Q: The target is the anaphase-promoting complex subunit 4 WD40 domain-containing protein from Aspergillus, possibly one domain of it. The binder is a 76-residue minibinder. Here are the two chains.
Target sequence: MAVSPDGDGVLAAGTFSRHVGLYDSNGTGQSLGTFSIARTEADRYIGGRGVTQLVWSPCGRYLYIAERKSDGVLIYDIRVTGQLLGWLEGRNAITNQRMKIDIVPTRQGESHEIWAGGTDGYMRLWRDPVSSAGPRKPAWEWKVHDGEQQLSINIEAKYAYTL
Starting binder sequence: MSESEEARLIYAQFKELVDYFNLFVEYNVSKSLQRNVYRIMKNFFKYFKKVGTKPEFKEKLKEMEALLKEVKRALQ

Co-folded model of the target and the binder:
Amino acid sequence: MAVSPDGDGVLAAGTFSRHVGLYDSNGTGQSLGTFSIARTEADRYIGGRGVTQLVWSPCGRYLYIAERKSDGVLIYDIRVTGQLLGWLEGRNAITNQRMKIDIVPTRQGESHEIWAGGTDGYMRLWRDPVSSAGPRKPAWEWKVHDGEQQLSINIEAKYAYTL
Amino acid sequence: MSESEEARLIYAQFKELVDYFNLFVEYNVSKSLQRNVYRIMKNFFKYFKKVGTKPEFKEKLKEMEALLKEVKRALQ
């Protein structure tokens, strides 16, 4: 469960049956709506078998949804309940265990970035996840443990996103 | 890519990670993420020592080492 940071006090709650409910007054008020996250375009690319984490964007408009056995994160624009905005790909965290994501504001203050670890020992960064609809690949990935960084892969990913 | 070009890119990436670390501290982003960024910085420093062997990188090496010590202290 997660409460919107924008002062409205909307609680988001997710289920293993792939549904999300939105509730007023920190979950003590009336239901604002429920929607299924199943059977979207994203299923083909990242899968998912039930909600494990819900995270609000800093502005409270976007909801990030992580699931069991998912390679990514779903993104919903709460102003359009039930409509998928996009998804993050390539998390490499297909597991039954909960693996958390971090939302980090940018220095410019208008946007945020997503950081997440994978089961493969890499940390990944997605930039501008809500600037447009559709999928996002990682902008950067780094090996966390001792070892040589894959500098050429990171350069290639960076240039691909900046071109 | 030449070793000098690699060294410059590694240094640039390392400096970006320092900026991210300072941002994480400022906004109280999770300690787990802060520790992971420190580990990534250590890996970049190790790689920089392998490819940044020319005299022109001596001051950058000293700077990176000092920054790593500062980040380590901030985590404790």
């Amino acid at each position: 469960m997660a409460v919107s940071p924008d002062g409205d006090g909307v609680l988001a709650a997710g289920t293993f049956s792939r549904h999300v409910g939105l509730y007023d007054s920190n979950g003590t008020g009336q239901s604002l709506g429920t929607f299924s996250i199943a059977r979207t375009e994203a299923d083909r690319y990242i899968g998912g078998r039930g909600v494990t984490q819900l995270v609000w964007s800093p502005c409270g408009r976007y909801l990030y949804i992580a699931e069991r056995k998912s390679d990514g994160v779903l993104i919903y624009d709460i102003r359009v309940t039930g409509q998928l905005l996009g998804w993050l790909e390539g998390r490499n965290a297909i597991t039954n265990q909960r693996m958390k994501i971090d939302i980090v504001p940018t220095r410019q203050g208008e946007s945020h970035e997503i950081w997440a670890g994978g089961t493969d020992g890499y940390m990944r960064l997605w930039r501008d996840p809500v600037s447009s609809a559709g999928p996002r690949k990682p902008a950067w990935e780094w090996k966390v443990h001792d070892g040589e960084q894959q500098l050429s892969i990171n350069i290639e990913a960076k240039y691909a996103y900046t071109l | 890519m030449s070793e000098s070009e690699e060294a410059r890119l590694i240094y640039a990436q390392f400096k970006e990670l320092v900026d991210y670390f300072n941002l994480f501290v400022e906004y109280n982003v999770s300690k787990s993420l802060q520790r992971n960024v420190y580990r990534i910085m250590k890996n970049f420093f190790k790689y920089f020592k392998k490819v940044g062997t020319k005299p022109e990188f001596k001051e950058k090496l000293k700077e990176m080492e000092a920054l790593l010590k500062e980040v380590k202290r901030a985590l404790q």
How does the starting design sit?

A: Every structure and binding effect discussed here is computed, not measured. In the model, the binder lays its first two helices and the loop between them on the target. On helix 1, E6, L9 and I10 rest on the target's L151, Q13 on W140, L17 on W142, and F24 on V104 and W115. Y20 hydrogen-bonds to E113 and R127. In the loop, S30 hydrogen-bonds to D102. On helix 2, L33 lies against D102, W115 and M123, I40 against M123, W142 and V144, and F44 against W142 and Q149. This design is the first incumbent.

Q: Take V to K at position 29, in the loop, with I to Y at position 40, on helix 2. Which way does binding move?

A: Downward: binding is predicted to deteriorate sharply, and the incumbent stays. V29 touched the target's D102 and V104, and I40 touched M123, W142 and V144. The model cannot place the variant reliably, so there are no new contacts to compare. A larger ring at 40 may fit poorly in that nonpolar spot, but neither mutation can be blamed alone.

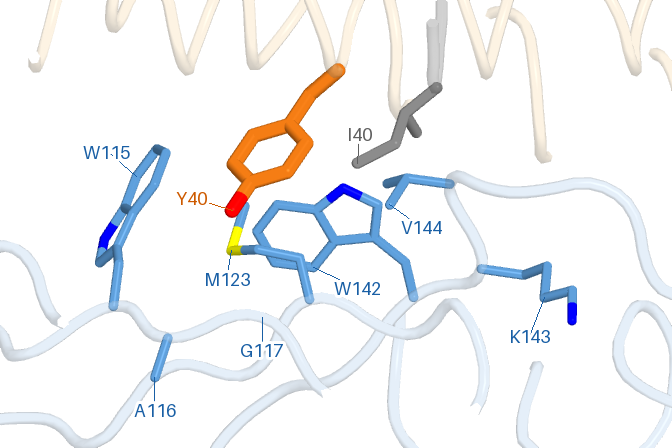
I to Y at position 40, near the target's M123, W142 and V144; old side chain gray, new one orange, target residues blue. Only one of the repeated predictions is pictured each time, with dashes for its possible hydrogen bonds; the discussion ignores those that don't recur across predictions.

Q: Next, F to I at position 24 and F to H at position 44. Is that a stronger binder than the incumbent, or a weaker one?

A: Neither; the predicted binding is equivalent, and the incumbent stays. I24 keeps the target's V104 but loses W115. H44 has only light contact with W142 and L151, where F44 lay against W142 and Q149. Elsewhere, the binder's E16 gains a salt bridge with R127, which may offset the lost ring contacts.

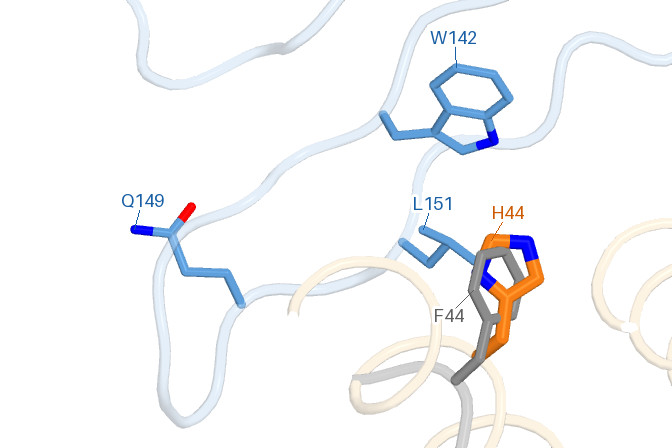
F to H at position 44, beside the target's W142, Q149 and L151.

Q: Now three on or near the central patch: D to E at 19, F to W at 24 and L to I at 33. What is the effect?

A: Decline, by prediction, and a plain one; the incumbent stays. E19 gains a salt bridge with the target's R107, and E16 gains one with R127. W24 keeps V104 and W115, and I33 keeps D102, W115 and M123. The contacts do not explain the loss. Perhaps the changed side-chain shapes pack less well.

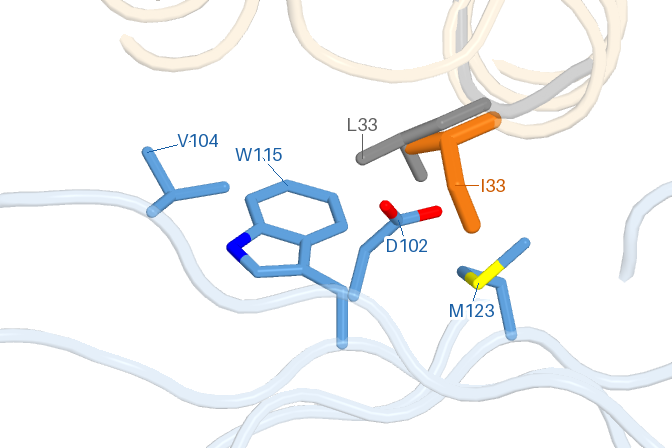
L to I at position 33, against the target's D102, W115 and M123.

Q: What about L to F at position 17, on helix 1, and V to I at position 29, in the loop?

A: Binding is predicted to show no directional change, so the incumbent stays. F17 keeps the target's W142 and adds W115, while I29 keeps D102 but loses V104. All four side chains are nonpolar, so the chemistry barely changes, which may be why the result is even.

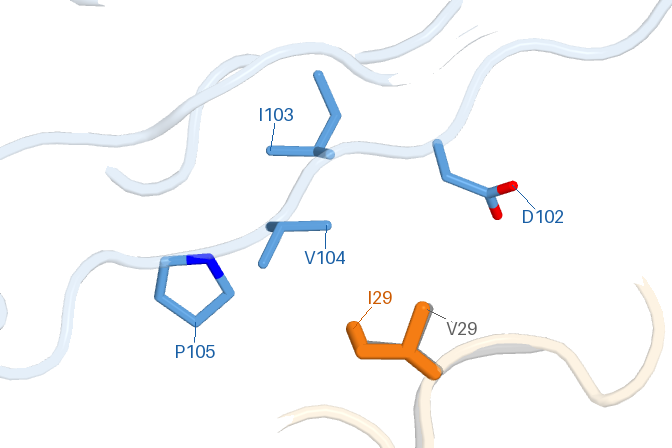
V to I at position 29, near the target's D102 and V104.

Q: Then I to A at position 10 and E to M at position 16, both on helix 1. Stronger or weaker?

A: A stronger binder, by prediction, and it becomes the new incumbent. A10 keeps only a light touch on the target's L151, and V29 loses D102. M16, however, lies against W140 and W142, where E16 had no steady contact. A nonpolar side chain probably suits those tryptophans better than a charged one, though the two mutations were not tested apart.

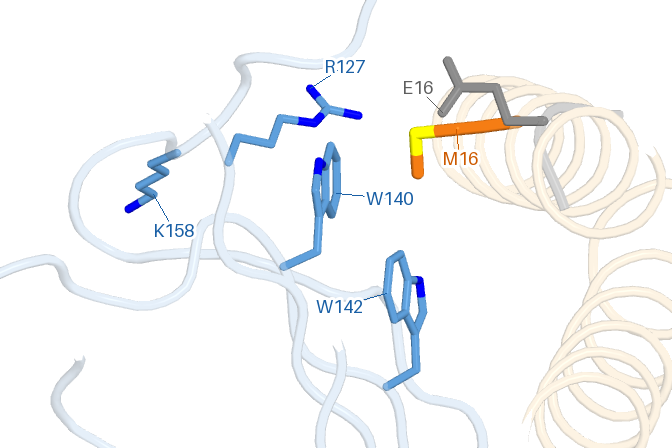
E to M at position 16, beside the target's W140 and W142.

Q: On that design, try N to D at position 22, N to A at 36 and V to A at 71. What is the consequence?

A: Improvement, as predicted, and this design becomes the incumbent. D22 only grazes the target's R107, as N22 did. A36 keeps V144 but gives up M123, and position 71, on helix 3, has no steady target contact before or after. Removing a polar side chain beside nonpolar V144 may help, but the contacts do not show which mutation matters.

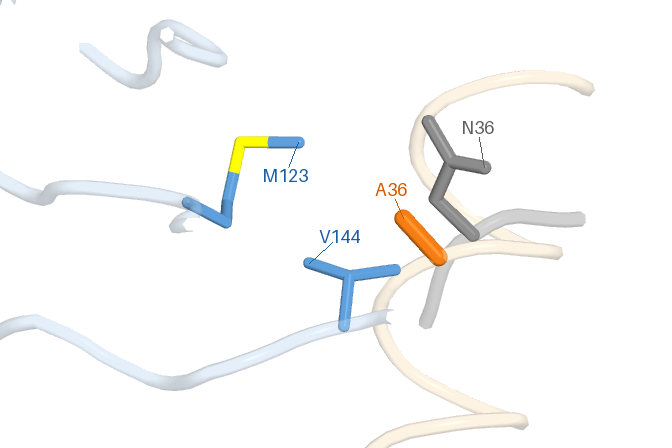
N to A at position 36, near the target's M123 and V144.

Q: Now M to L at position 1, S to Y at 30 and V to W at 37. Which way does binding go?

A: Downward, and by a large predicted margin; the incumbent stays. S30 had a hydrogen bond to the target's D102 and V37 lay against W115, while M1 had no steady contact. The variant has no dependable modelled placement. The much bulkier side chains at 30 and 37 may not fit, but the trial cannot separate them.

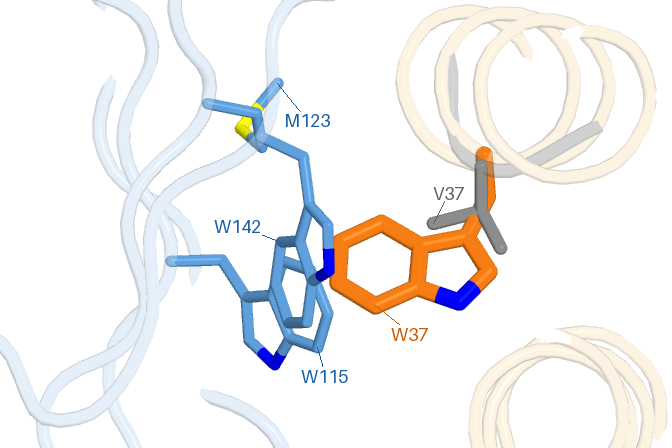
V to W at position 37, laid onto the earlier design's pose, near the target's W115, M123 and W142.

Q: Consider E to I at position 6 with L to V at position 17. A stronger binder or a weaker one?

A: A weaker one, by prediction, so the incumbent stays. I6 gains a light touch on the target's L151, and the side chain of Q13 gains a hydrogen bond to the backbone of S152. V17 still meets W142, but it is smaller than leucine and may cover less of it. The listed contacts alone do not account for the loss.

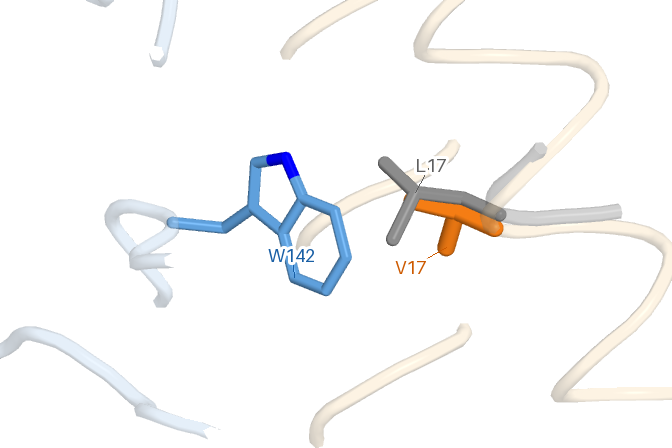
L to V at position 17, against the target's W142.

Q: Three more on helix 1: Q to T at position 13, L to W at 17 and L to R at 23. The effect?

A: Decline, and a large one in the predictions; the incumbent stays. T13 loses Q13's contact with the target's W140 and its hydrogen bond to W142. W17 spreads over W115, M123, W140 and W142. R23 gains a salt bridge with E113 but sits close to R107, a like charge. The whole pose shifts, and M16 loses both W140 and W142. That repulsion may contribute, though the mutations came together.

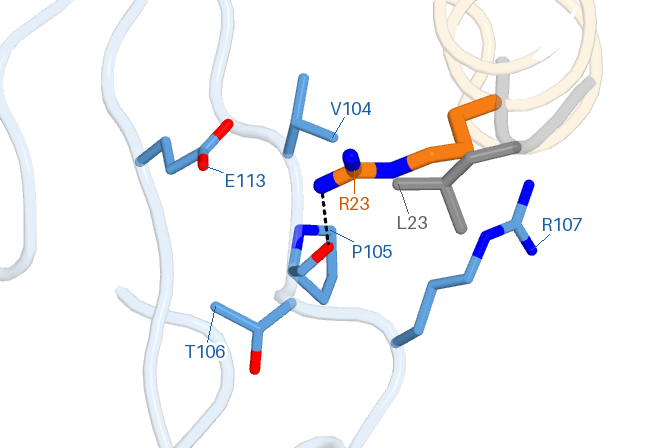
L to R at position 23, near the target's R107 and E113.

Q: What of M to Y at position 1, R to S at 39 and I to E at 40?

A: Binding is predicted to deteriorate greatly, and the incumbent stays. R39 lay against the target's V144, and I40 against W142 and V144. No reliable pose emerges for the variant. A negative charge at 40 probably suits that nonpolar surface badly, but the other two mutations may share the blame.

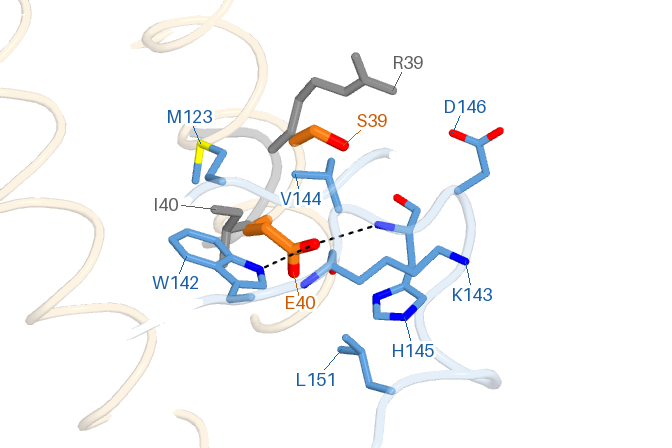
R to S at position 39 and I to E at position 40, near the target's W142 and V144.

Q: Then A to M at position 10, L to Y at 33 and R to W at 39. Stronger or weaker?

A: A much weaker binder, by prediction; the incumbent stays. M10 packs on the target's L151. Y33 keeps L33's contacts, adds M99 and A116, and its side chain hydrogen-bonds to the backbone of K100 and W115. W39 trades V144 for G147, and V37 loses W115. More contact does not mean better binding here; perhaps the larger side chains disturb the fit.

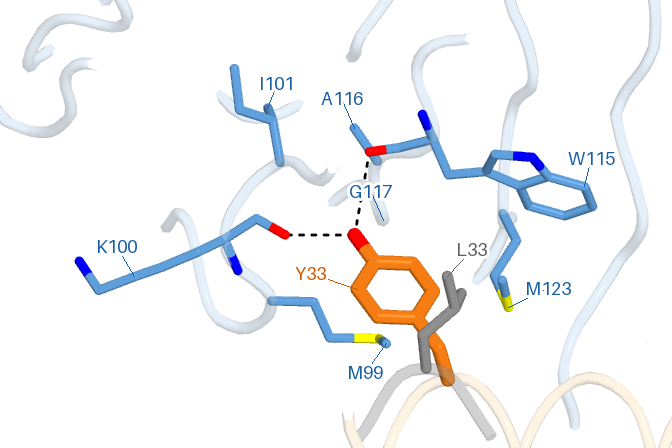
L to Y at position 33, among the target's M99, K100, W115 and M123.

Q: Now L to R at position 33 and F to H at position 44, both on helix 2. One word?

A: Decline, again large as predicted, and the incumbent stays. R33 forms a salt bridge with the target's D102 but loses W115 and M123. H44 only brushes W142, Q149 and S152, where F44 packed on W142 and N154. A charged side chain is probably a poor replacement for leucine beside W115 and M123, whatever it gains at D102.

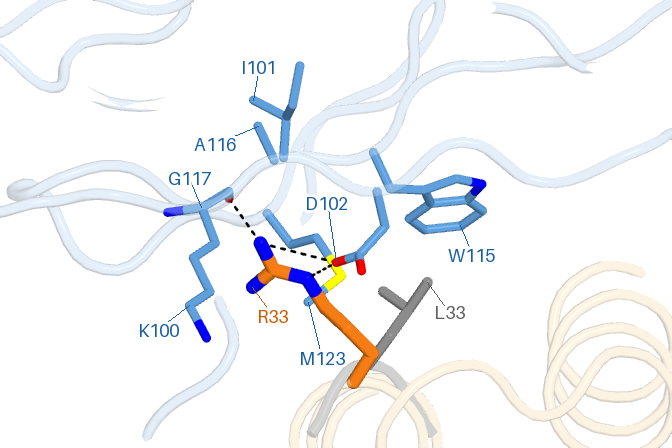
L to R at position 33, near the target's D102, W115 and M123.

Q: How does binding respond to Y to W at position 20, on helix 1, with K to R at position 46, on helix 2?

A: It is predicted to deteriorate, plainly though not drastically, so the incumbent stays. W20 keeps the target's W115 and L125 and adds W142, but the hydrogen bonds to E113 and R127 are gone. R46 makes only light contact with D146 and G147, and M16 loses W142. Losing those polar links is a likely cause.

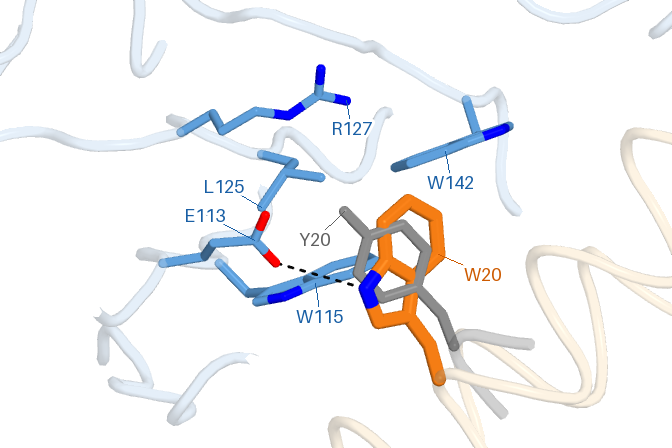
Y to W at position 20, near the target's E113, W115 and R127.

Q: And L to F at position 33 with F to L at position 44: stronger or weaker?

A: Weaker by a wide predicted margin; the incumbent stays. F33 keeps the target's D102, W115 and M123 and adds K100, I101 and A116. L44 loses W142 and N154, keeping a light touch on L151, and V37 loses W115. The lost aromatic contact at 44 may matter, as may the bulkier ring at 33.

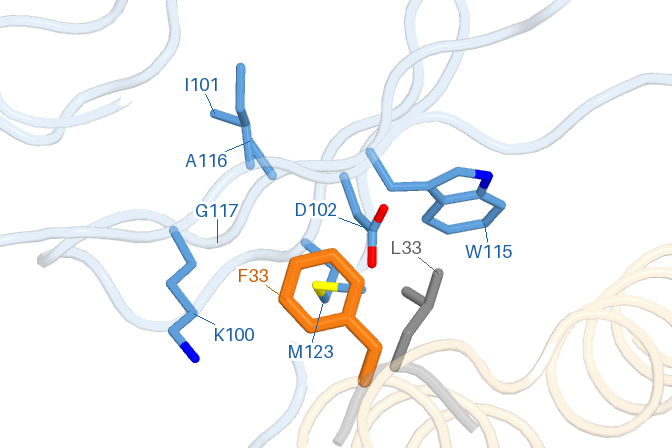
L to F at position 33, among the target's K100, D102, W115 and M123.

Q: Y to R at position 20, with Y to L at position 47. The consequence?

A: None, by prediction; the two designs rank about level, and the incumbent stays. R20 replaces Y20's hydrogen bonds to the target's E113 and R127 with a salt bridge to E113, and keeps W115. L47 holds L151 but loses Q149 and Q150, while D19 gains a salt bridge with R107. The new charge pairs may balance what is lost.

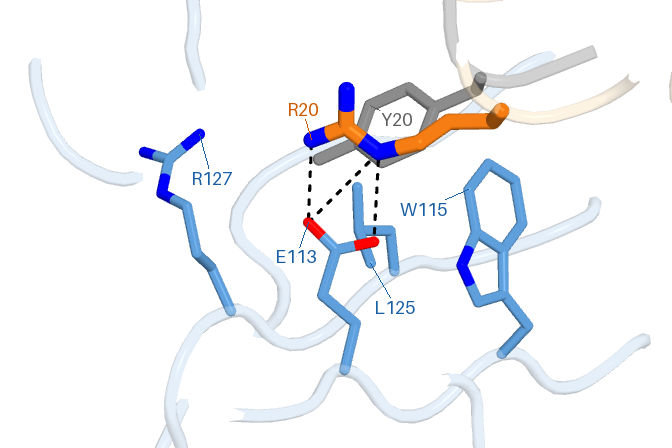
Y to R at position 20, near the target's E113, W115 and R127.

Q: Last, F to I at position 24 and Y to N at position 27, both on helix 1. Which direction?

A: Upward: binding is predicted to improve, and this design replaces the incumbent. I24 keeps the target's V104 and W115, N27 keeps P105, and I40 regains M123. The smaller side chains hold the same contacts, perhaps with an easier fit, but the contacts do not settle which mutation helps.

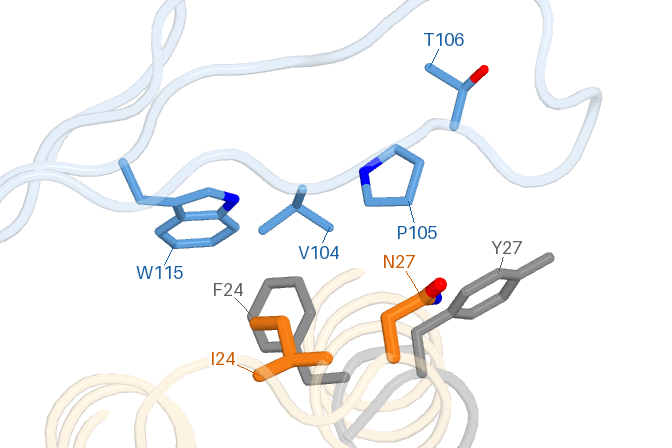
F to I at position 24 and Y to N at position 27, near the target's V104, P105 and W115.

Q: So which design ends up best?

A: That last one, predicted to bind far better than the start. It carries A10, M16, D22, I24, N27, A36 and A71.
Final binder sequence: MSESEEARLAYAQFKMLVDYFDLIVENNVSKSLQRAVYRIMKNFFKYFKKVGTKPEFKEKLKEMEALLKEAKRALQ

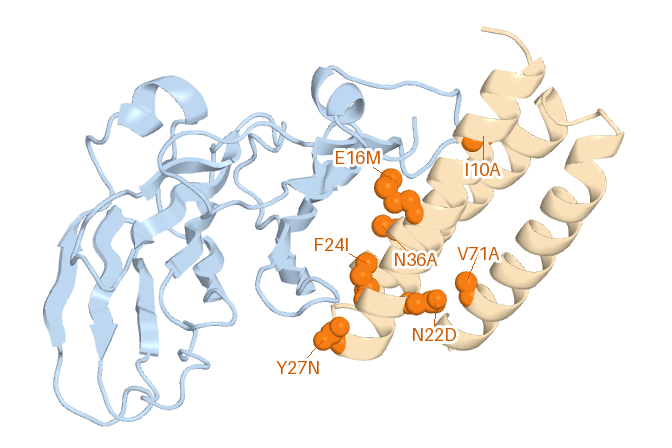
The whole final complex, target pale blue and binder pale orange, with the side chains that differ from the start as orange spheres.

Q: What does this target want from a binder?

A: The predictions favor a nonpolar core with polar links around it. Position 33 faces the target's D102, W115 and M123, and leucine is the safest choice: I, R, Y and F all came with losses, though always beside other mutations. Position 40 favors isoleucine against M123, W142 and V144; Y and E both came in failed combinations. For W140 and W142, methionine at 16 and leucine at 17 look suitable. F at 17 came out even, while V and W came with losses. At 24, isoleucine is enough for V104 and W115.

At 20, the side chain should engage E113: Y does, R appears tolerable, and W loses that link. Near R107, negative charge is reasonable, as at D19, and added positive charge is a risk. S30 offers D102 a hydrogen bond and is worth keeping. Above all, avoid charge in the nonpolar patch, and don't count extra contacts from a bulky side chain as a gain in themselves.